# Designing a minibinder against an ArsR family regulator

A glutamine on one of the target's helices lies where both contacting helices of the starting binder reach it, with leucines resting against it and polar side chains hydrogen-bonding to it. The target is an ArsR family transcriptional regulator from Ilyobacter, and the binder has 81 residues. All structures and binding effects here are computed, not measured.

Target: MIIDDFQIKVFKALGHPVRFAIVKKLLEGERCVCQLQEDVDFSQSNLSQHLKILKNSGVLSSEKKGLNVHYKIKRDEIIEVIRLVESFVKKDILEMAEGMK

Starting binder: SEAELQAEVDKTLDEMQAYDEAAQKLLIATLSEELADEAREIISKLDDMEDRLLDNPGKLDQGEKLADESKAAVESIRARQ

Backbone model:
């Protein structure tokens, strides 16, 4: 199904350490490229390429505001997916730590 | 130089992303399951190589080859659609 194809593209875009870090920074609102570049994890030219991949996948949208380009998470549903994955990963990590005791 | 290598990598990534986008549009538009499968293969290969090239600039030759192949494949799908 074509829906599966685009779902897979979304998950592939999120499944890279740099791109996941970018999306995590955007959970609380839009940021310009300059703000993202201030973070050590995004200090290289690869930031621009990762942002393009995230936009192409539908995870992010962009808007030119004056002289700067701003990025945000395109849809609230993406935020909810990230929060749900965080929630169950935390539960699994806690369960593993308790089993080691 | 490192700057020249990075410029070539960026150019190749831009091309691959353009063909990735083109293949996505063809996937949405096609009524043929055969053409849809061809578009899916292009997208999957491009997504994989984009990450490999971003993570390792030494993969530039492989990225350029895939970009050329993807251009031809997109054009082939357009001609048969």
């Amino acid at each position: 199904m074509i829906i599966d194809d685009f779902q897979i593209k979304v998950f592939k875009a999120l499944g890279h350490p740099v791109r996941f870090a970018i999306v995590k920074k955007l959970l609380e609102g839009e940021r310009c490229v300059c703000q993202l570049q201030e973070d050590v994890d995004f200090s290289q030219s690869n930031l621009s390429q990762h942002l393009k991949i995230l936009k192409n996948s539908g995870v992010l949208s962009s808007e030119k505001k004056g002289l700067n380009v701003h990025y945000k998470i395109k849809r609230d549903e993406i935020i909810e997916v990230i929060r749900l994955v965080e929630s169950f990963v935390k539960k699994d990590i806690l369960e593993m730590a308790e089993g080691m005791k | 130089s490192e700057a020249e290598l990075q410029a070539e990598v960026d150019k190749t990534l831009d091309e691959m992303q353009a063909y990735d986008e083109a293949a996505q549009k063809l996937l949405i538009a096609t009524l043929s399951e055969e053409l849809a499968d061809e578009a899916r293969e292009i997208i999957s290969k491009l997504d994989d190589m984009e990450d490999r090239l971003l993570d390792n600039p030494g993969k530039l030759d492989q990225g350029e080859k895939l970009a050329d192949e993807s251009k031809a494949a997109v054009e082939s799908i357009r001609a048969r659609q």

That glutamine is target Q49. Each mutant is made from the running best, initially the starting binder, and compared with it.

## 1. D55I

What happens when D55I puts isoleucine in the binder's second helix? The mutant is predicted to bind more weakly. D55 hydrogen-bonds to target H16, which an isoleucine side chain cannot do. That loss is a plausible cause, though the mutant cannot be placed reliably on the target.

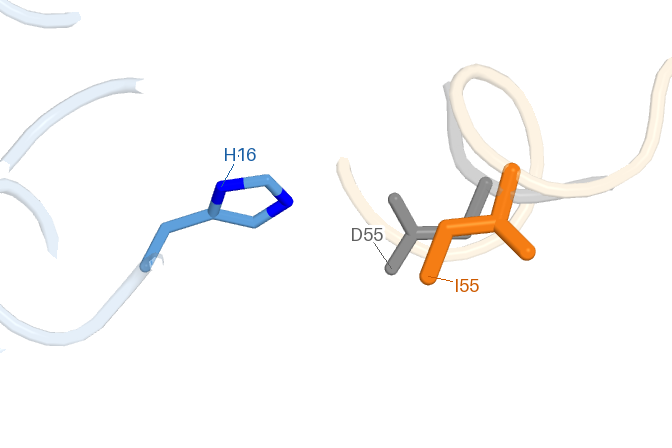
D55I beside target H16, with the old side chain in gray, the new one in orange and the target in blue. In every panel, a dashed line is a polar contact in that particular model; a bond that most other predictions lack is treated as absent in the text.

## 2. D10S and S44V

How about D10S in the first helix with S44V in the second? The modelled interaction hardly changes, and neither is kept. S10 turns a glancing contact with target Q49 into a hydrogen bond, while V44, like the serine, only grazes target K12. Elsewhere, binder I28 loses its packing against target I2.

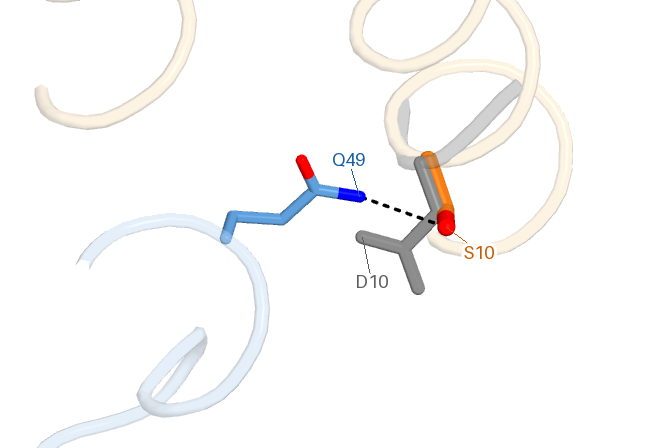
D10S with target Q49.

## 3. I28K

What does a positive charge do in the first helix, through I28K? The modelled interface improves, making this the running best. Isoleucine lies against target I2 and F6; lysine keeps only F6, and binder Q24 loses its packing there. However, binder D47 now presses against target K9 and K12 and gains a salt bridge to K12, so the benefit may be indirect.

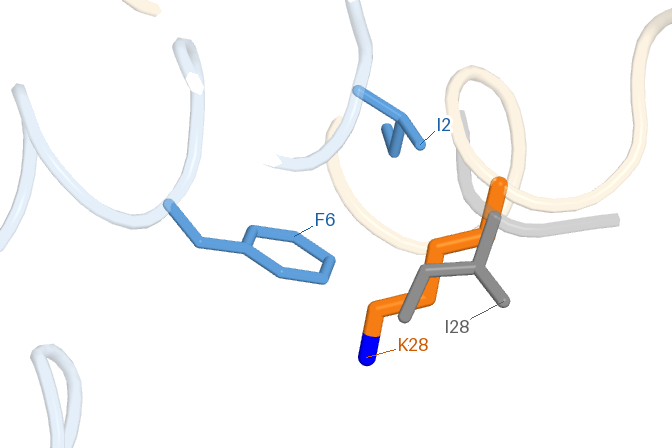
I28K with target I2 and F6.

## 4. D10N

Does removing a charge with D10N matter? Predicted binding stays about level, so D10 remains. Both side chains merely brush target S45 and Q49, suggesting that this charge contributes little.

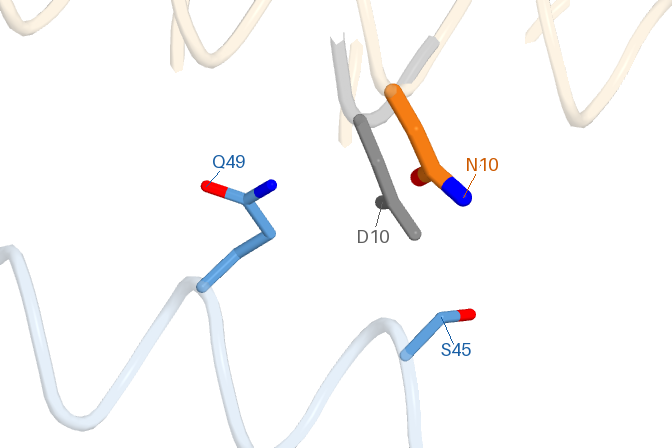
D10N near target S45 and Q49.

## 5. L27R and D51V

What follows from pairing L27R in the first helix with D51V in the second? The pair is predicted to destabilize the complex severely. In the running best, L27 rests against target I2 and D5, while D51 lies against target H16 and forms a salt bridge with R19. Valine cannot make that bridge, and arginine may suit the leucine's place poorly. With no dependable bound structure, either could be responsible.

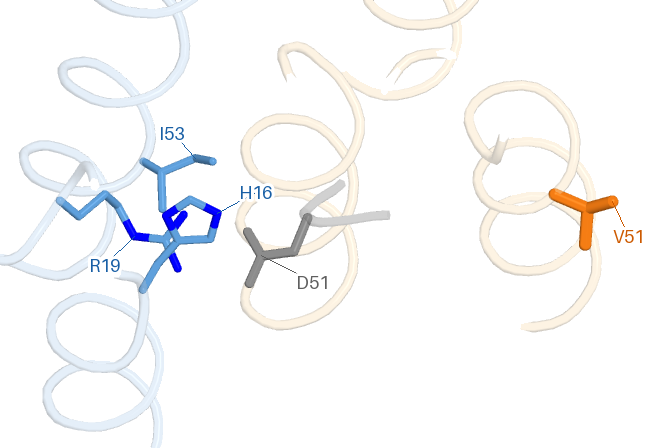
D51V laid onto the earlier design's pose, with target H16, R19 and I53.

## 6. L54A

Suppose L54A shortens a side chain in the second helix: what then? The modelled interaction gets much weaker, and the binder's placement becomes uncertain. L54 nestles against target Q49 and H50, and alanine's methyl group is probably too small to fill that space. Even polar residues offer surfaces for packing.

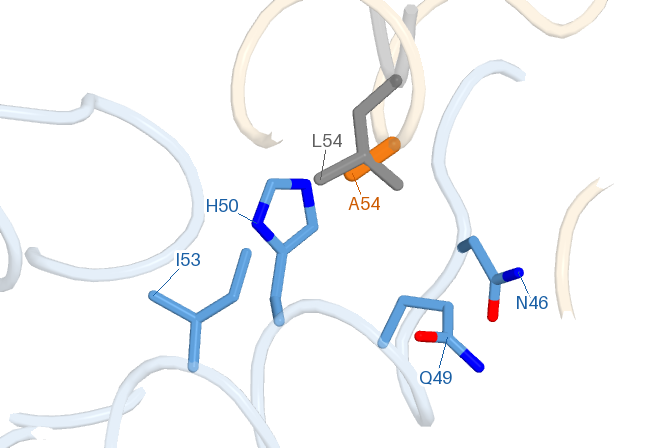
L54A among target N46, Q49, H50 and I53.

## 7. Q17R, D20T, R40Y and D51E

How do Q17R, D20T, R40Y and D51E fare together? This mutant is predicted to bind far more weakly, with no trustworthy arrangement on the target. The original residues supply a hydrogen bond to target Q49 and salt bridges to target K9, D5 and R19, respectively. Disturbing these together may undo the charge matching, but no single substitution can be blamed.

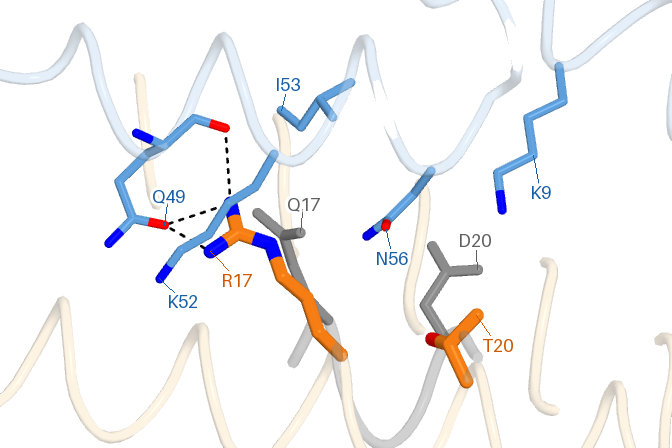
Q17R and D20T with target K9, Q49, K52, I53 and N56.

## 8. E21Q and Q24E

What if E21Q and Q24E move a negative charge one turn along the first helix? The swap is predicted to stabilize the complex, and both substitutions carry forward. Q21 settles against target N56, which E21 only skims. E24 forms a salt bridge with target K9, where Q24 has just faint contact with F6 and K9. The charge seems better placed near the lysine, though neither change is tested alone.

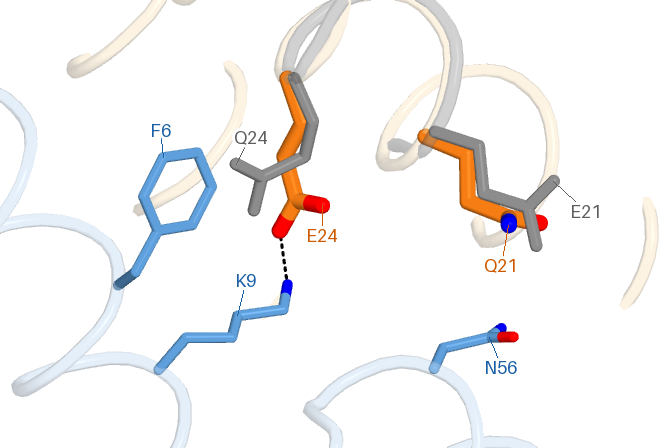
Q24E and E21Q with target F6, K9 and N56.

## 9. D14F

What does an aromatic ring bring to the first helix, through D14F? The modelled interface deteriorates, and the running best stands. D14 hydrogen-bonds to target Q49 and pairs with the charge of target K52, whereas F14 scarcely reaches K52. With these neighbours, the ring apparently offers little in return for the lost polar contacts.

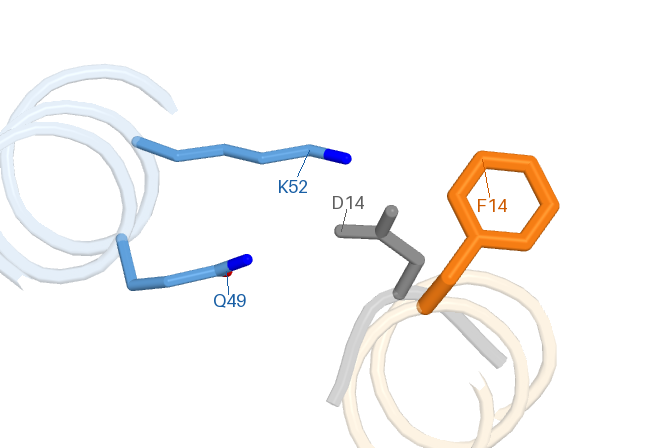
D14F with target Q49 and K52.

## 10. L13G, Q17M, K28I and R52E

Where do L13G, Q17M, K28I and R52E lead? The modelled interaction becomes far weaker. G13 loses the leucine's packing against target Q49, and M17 trades a hydrogen bond to Q49 for packing against target K52, I53 and N56. I28 still meets target F6, and binder position 52, in the second helix, has no lasting contact either way. Undoing the favorable I28K may contribute, but the contacts do not single out a cause.

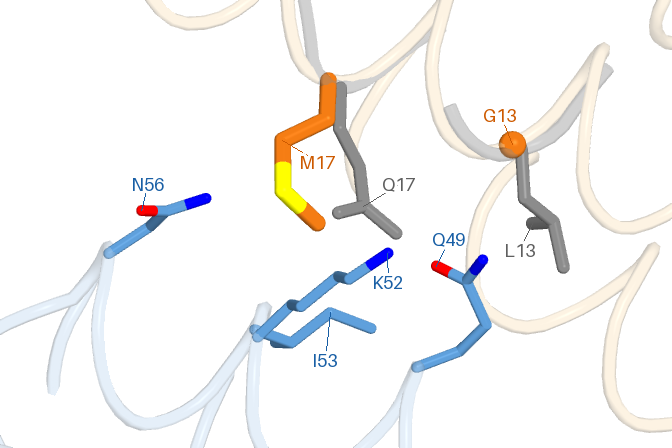
Q17M and L13G with target Q49, K52, I53 and N56.

## 11. Q17L

And what of Q17L alone? Predicted binding is essentially unchanged, so the running best stays. Leucine gives up the hydrogen bond to target Q49 and leans on target K52, while binder L54 gains a backbone hydrogen bond to target N46. The gains and loss may cancel.

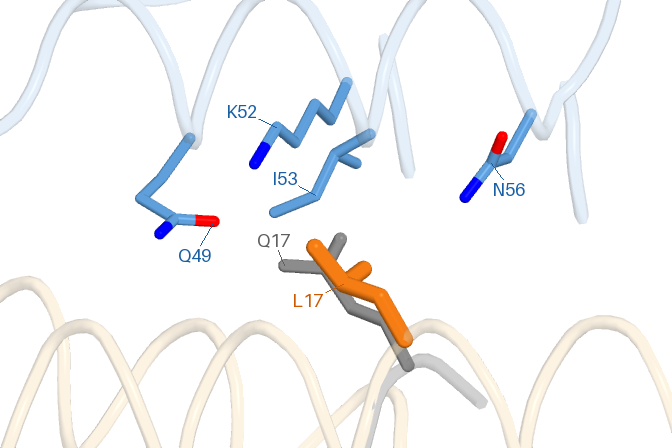
Q17L with target Q49, K52, I53 and N56.

## 12. D14A and D55S

What comes of replacing an aspartate in each helix, with D14A and D55S? The modelled interface deteriorates sharply, leaving no reliable binding geometry. The carboxylates that engage target Q49 and K52 from position 14, and target H16 from position 55, are gone. Their loss is a likely cause, consistent with D14F and D55I individually.

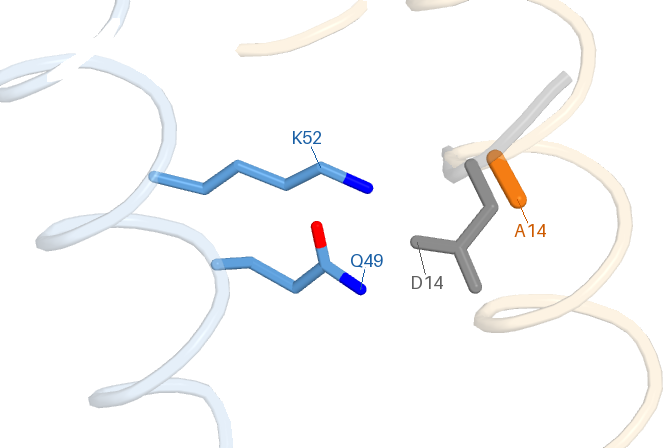
D14A with target Q49 and K52.

## 13. L13G, D14F, Q17L and E50Q

What is the effect of combining L13G, D14F, Q17L and E50Q? The mutant is predicted to bind more tightly and becomes the running best. G13 keeps only a trace of the leucine's contact with target Q49. F14 and L17 now pack against Q49 instead of hydrogen-bonding to it, and L17 also covers target K52 and I53, although the salt bridge to K52 is lost. Binder D10 gains a hydrogen bond to target S45, while binder position 50, in the second helix, still just grazes target I53.

Alone, D14F is unfavorable and Q17L neutral, and L13G appeared in a much poorer combination. Perhaps glycine makes room for this particular pair to fit around Q49, but the credit belongs to the whole set.

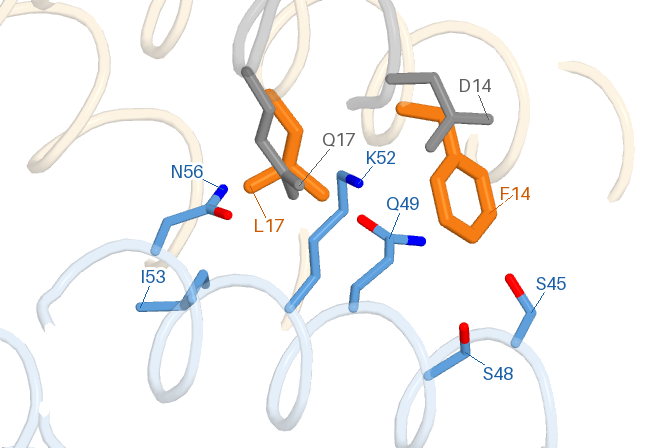
Q17L and D14F with target S45, S48, Q49, K52, I53 and N56.

## 14. F14L

How does one hydrophobic residue compare with another in F14L? Leucine is predicted to destabilize the complex greatly, so F14 stays. L14 lies against target K52 instead of Q49, and binder L17 loses its packing with target Q49 and I53. A new hydrogen bond from binder D10 to Q49 does not compensate. The ring's shape seems to support the neighbouring packing.

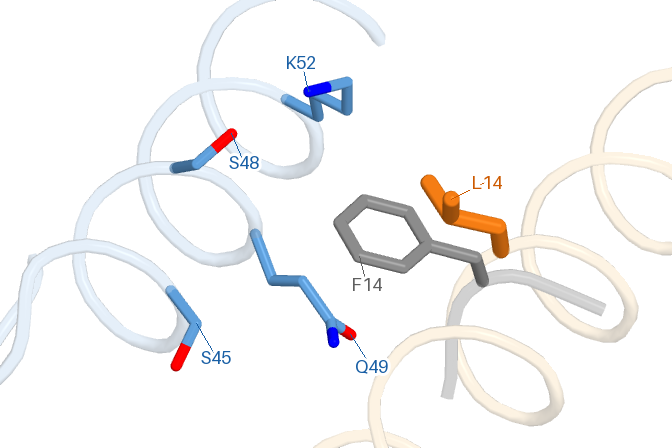
F14L with target S45, S48, Q49 and K52.

## 15. R40E and D51T

What do R40E and D51T do in the second helix? Much weaker binding is predicted, with no convincing placement. R40 packs and forms a salt bridge with target D5, which glutamate would probably repel. Threonine, meanwhile, cannot replace the bridge from D51 to target R19. Their separate costs are unknown.

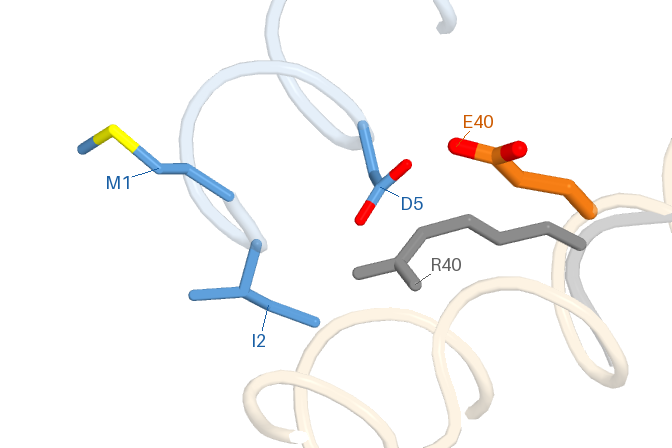
R40E with target M1, I2 and D5.

## 16. D20N

What happens when D20N turns a first-helix acid into an amide? The modelled interaction gets stronger, and the substitution is kept. The salt bridge to target K9 becomes a hydrogen bond, which does not itself explain the gain. With binder E24 and D47 also near that lysine, asparagine may relieve crowding of negative charge.

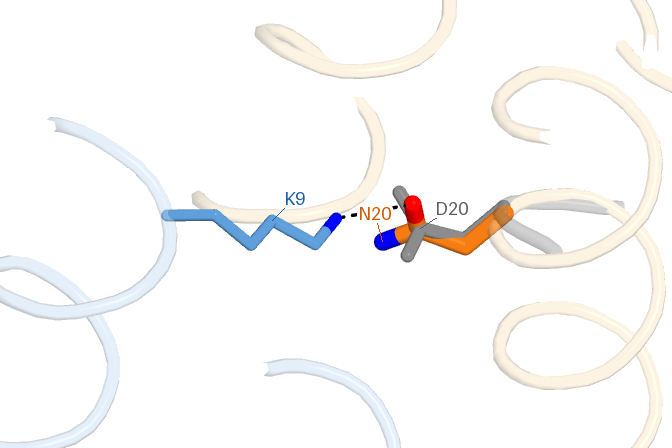
D20N with target K9.

## What this target wants from a binder

Mutant 16 is the best overall and is predicted to bind far more tightly than the start, with a confidently modelled interface. It carries L13G, D14F, Q17L, D20N, E21Q, Q24E, I28K and E50Q.

Final binder: SEAELQAEVDKTGFEMLAYNQAAEKLLKATLSEELADEAREIISKLDDMQDRLLDNPGKLDQGEKLADESKAAVESIRARQ

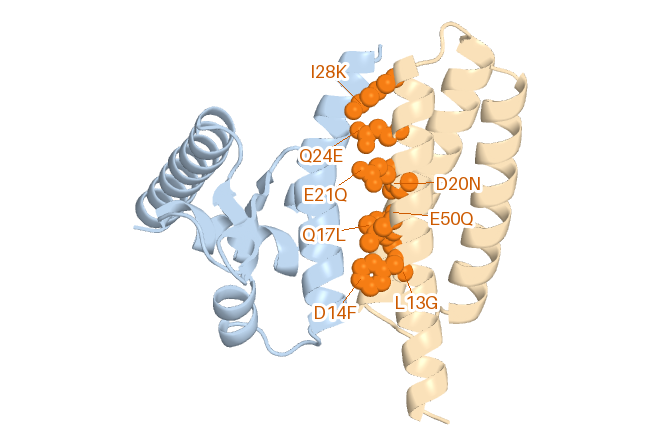
The final complex, with the target pale blue, the binder pale orange and side chains that differ from the start as orange spheres.

In the binder's first helix, the predictions favor aromatic F14 and aliphatic L17 over the target's Q49, K52 and I53 patch, introduced together with binder G13 and Q50. They also favor a neutral hydrogen-bonding amide at position 20 facing target K9, lysine at 28 beside target F6, and Q21 paired with E24, although the E24 salt bridge is not among the final contacts.

In the second helix, they favor complementary charges: binder R40 opposite target D5, D47 opposite K9 and K12, and D51 opposite R19. Position 54 is best left with leucine's bulk, and position 55 with an aspartate for target H16. Support for keeping R40, D51 and the first helix's L27 comes only from contacts and combined substitutions, and D47 is never varied.

The predictions argue against shrinking L54, stripping away the second helix's polar partners, or treating leucine as a stand-in for F14. They also caution against judging a substitution apart from its neighbours, since the same phenylalanine is unfavorable alone and important in company.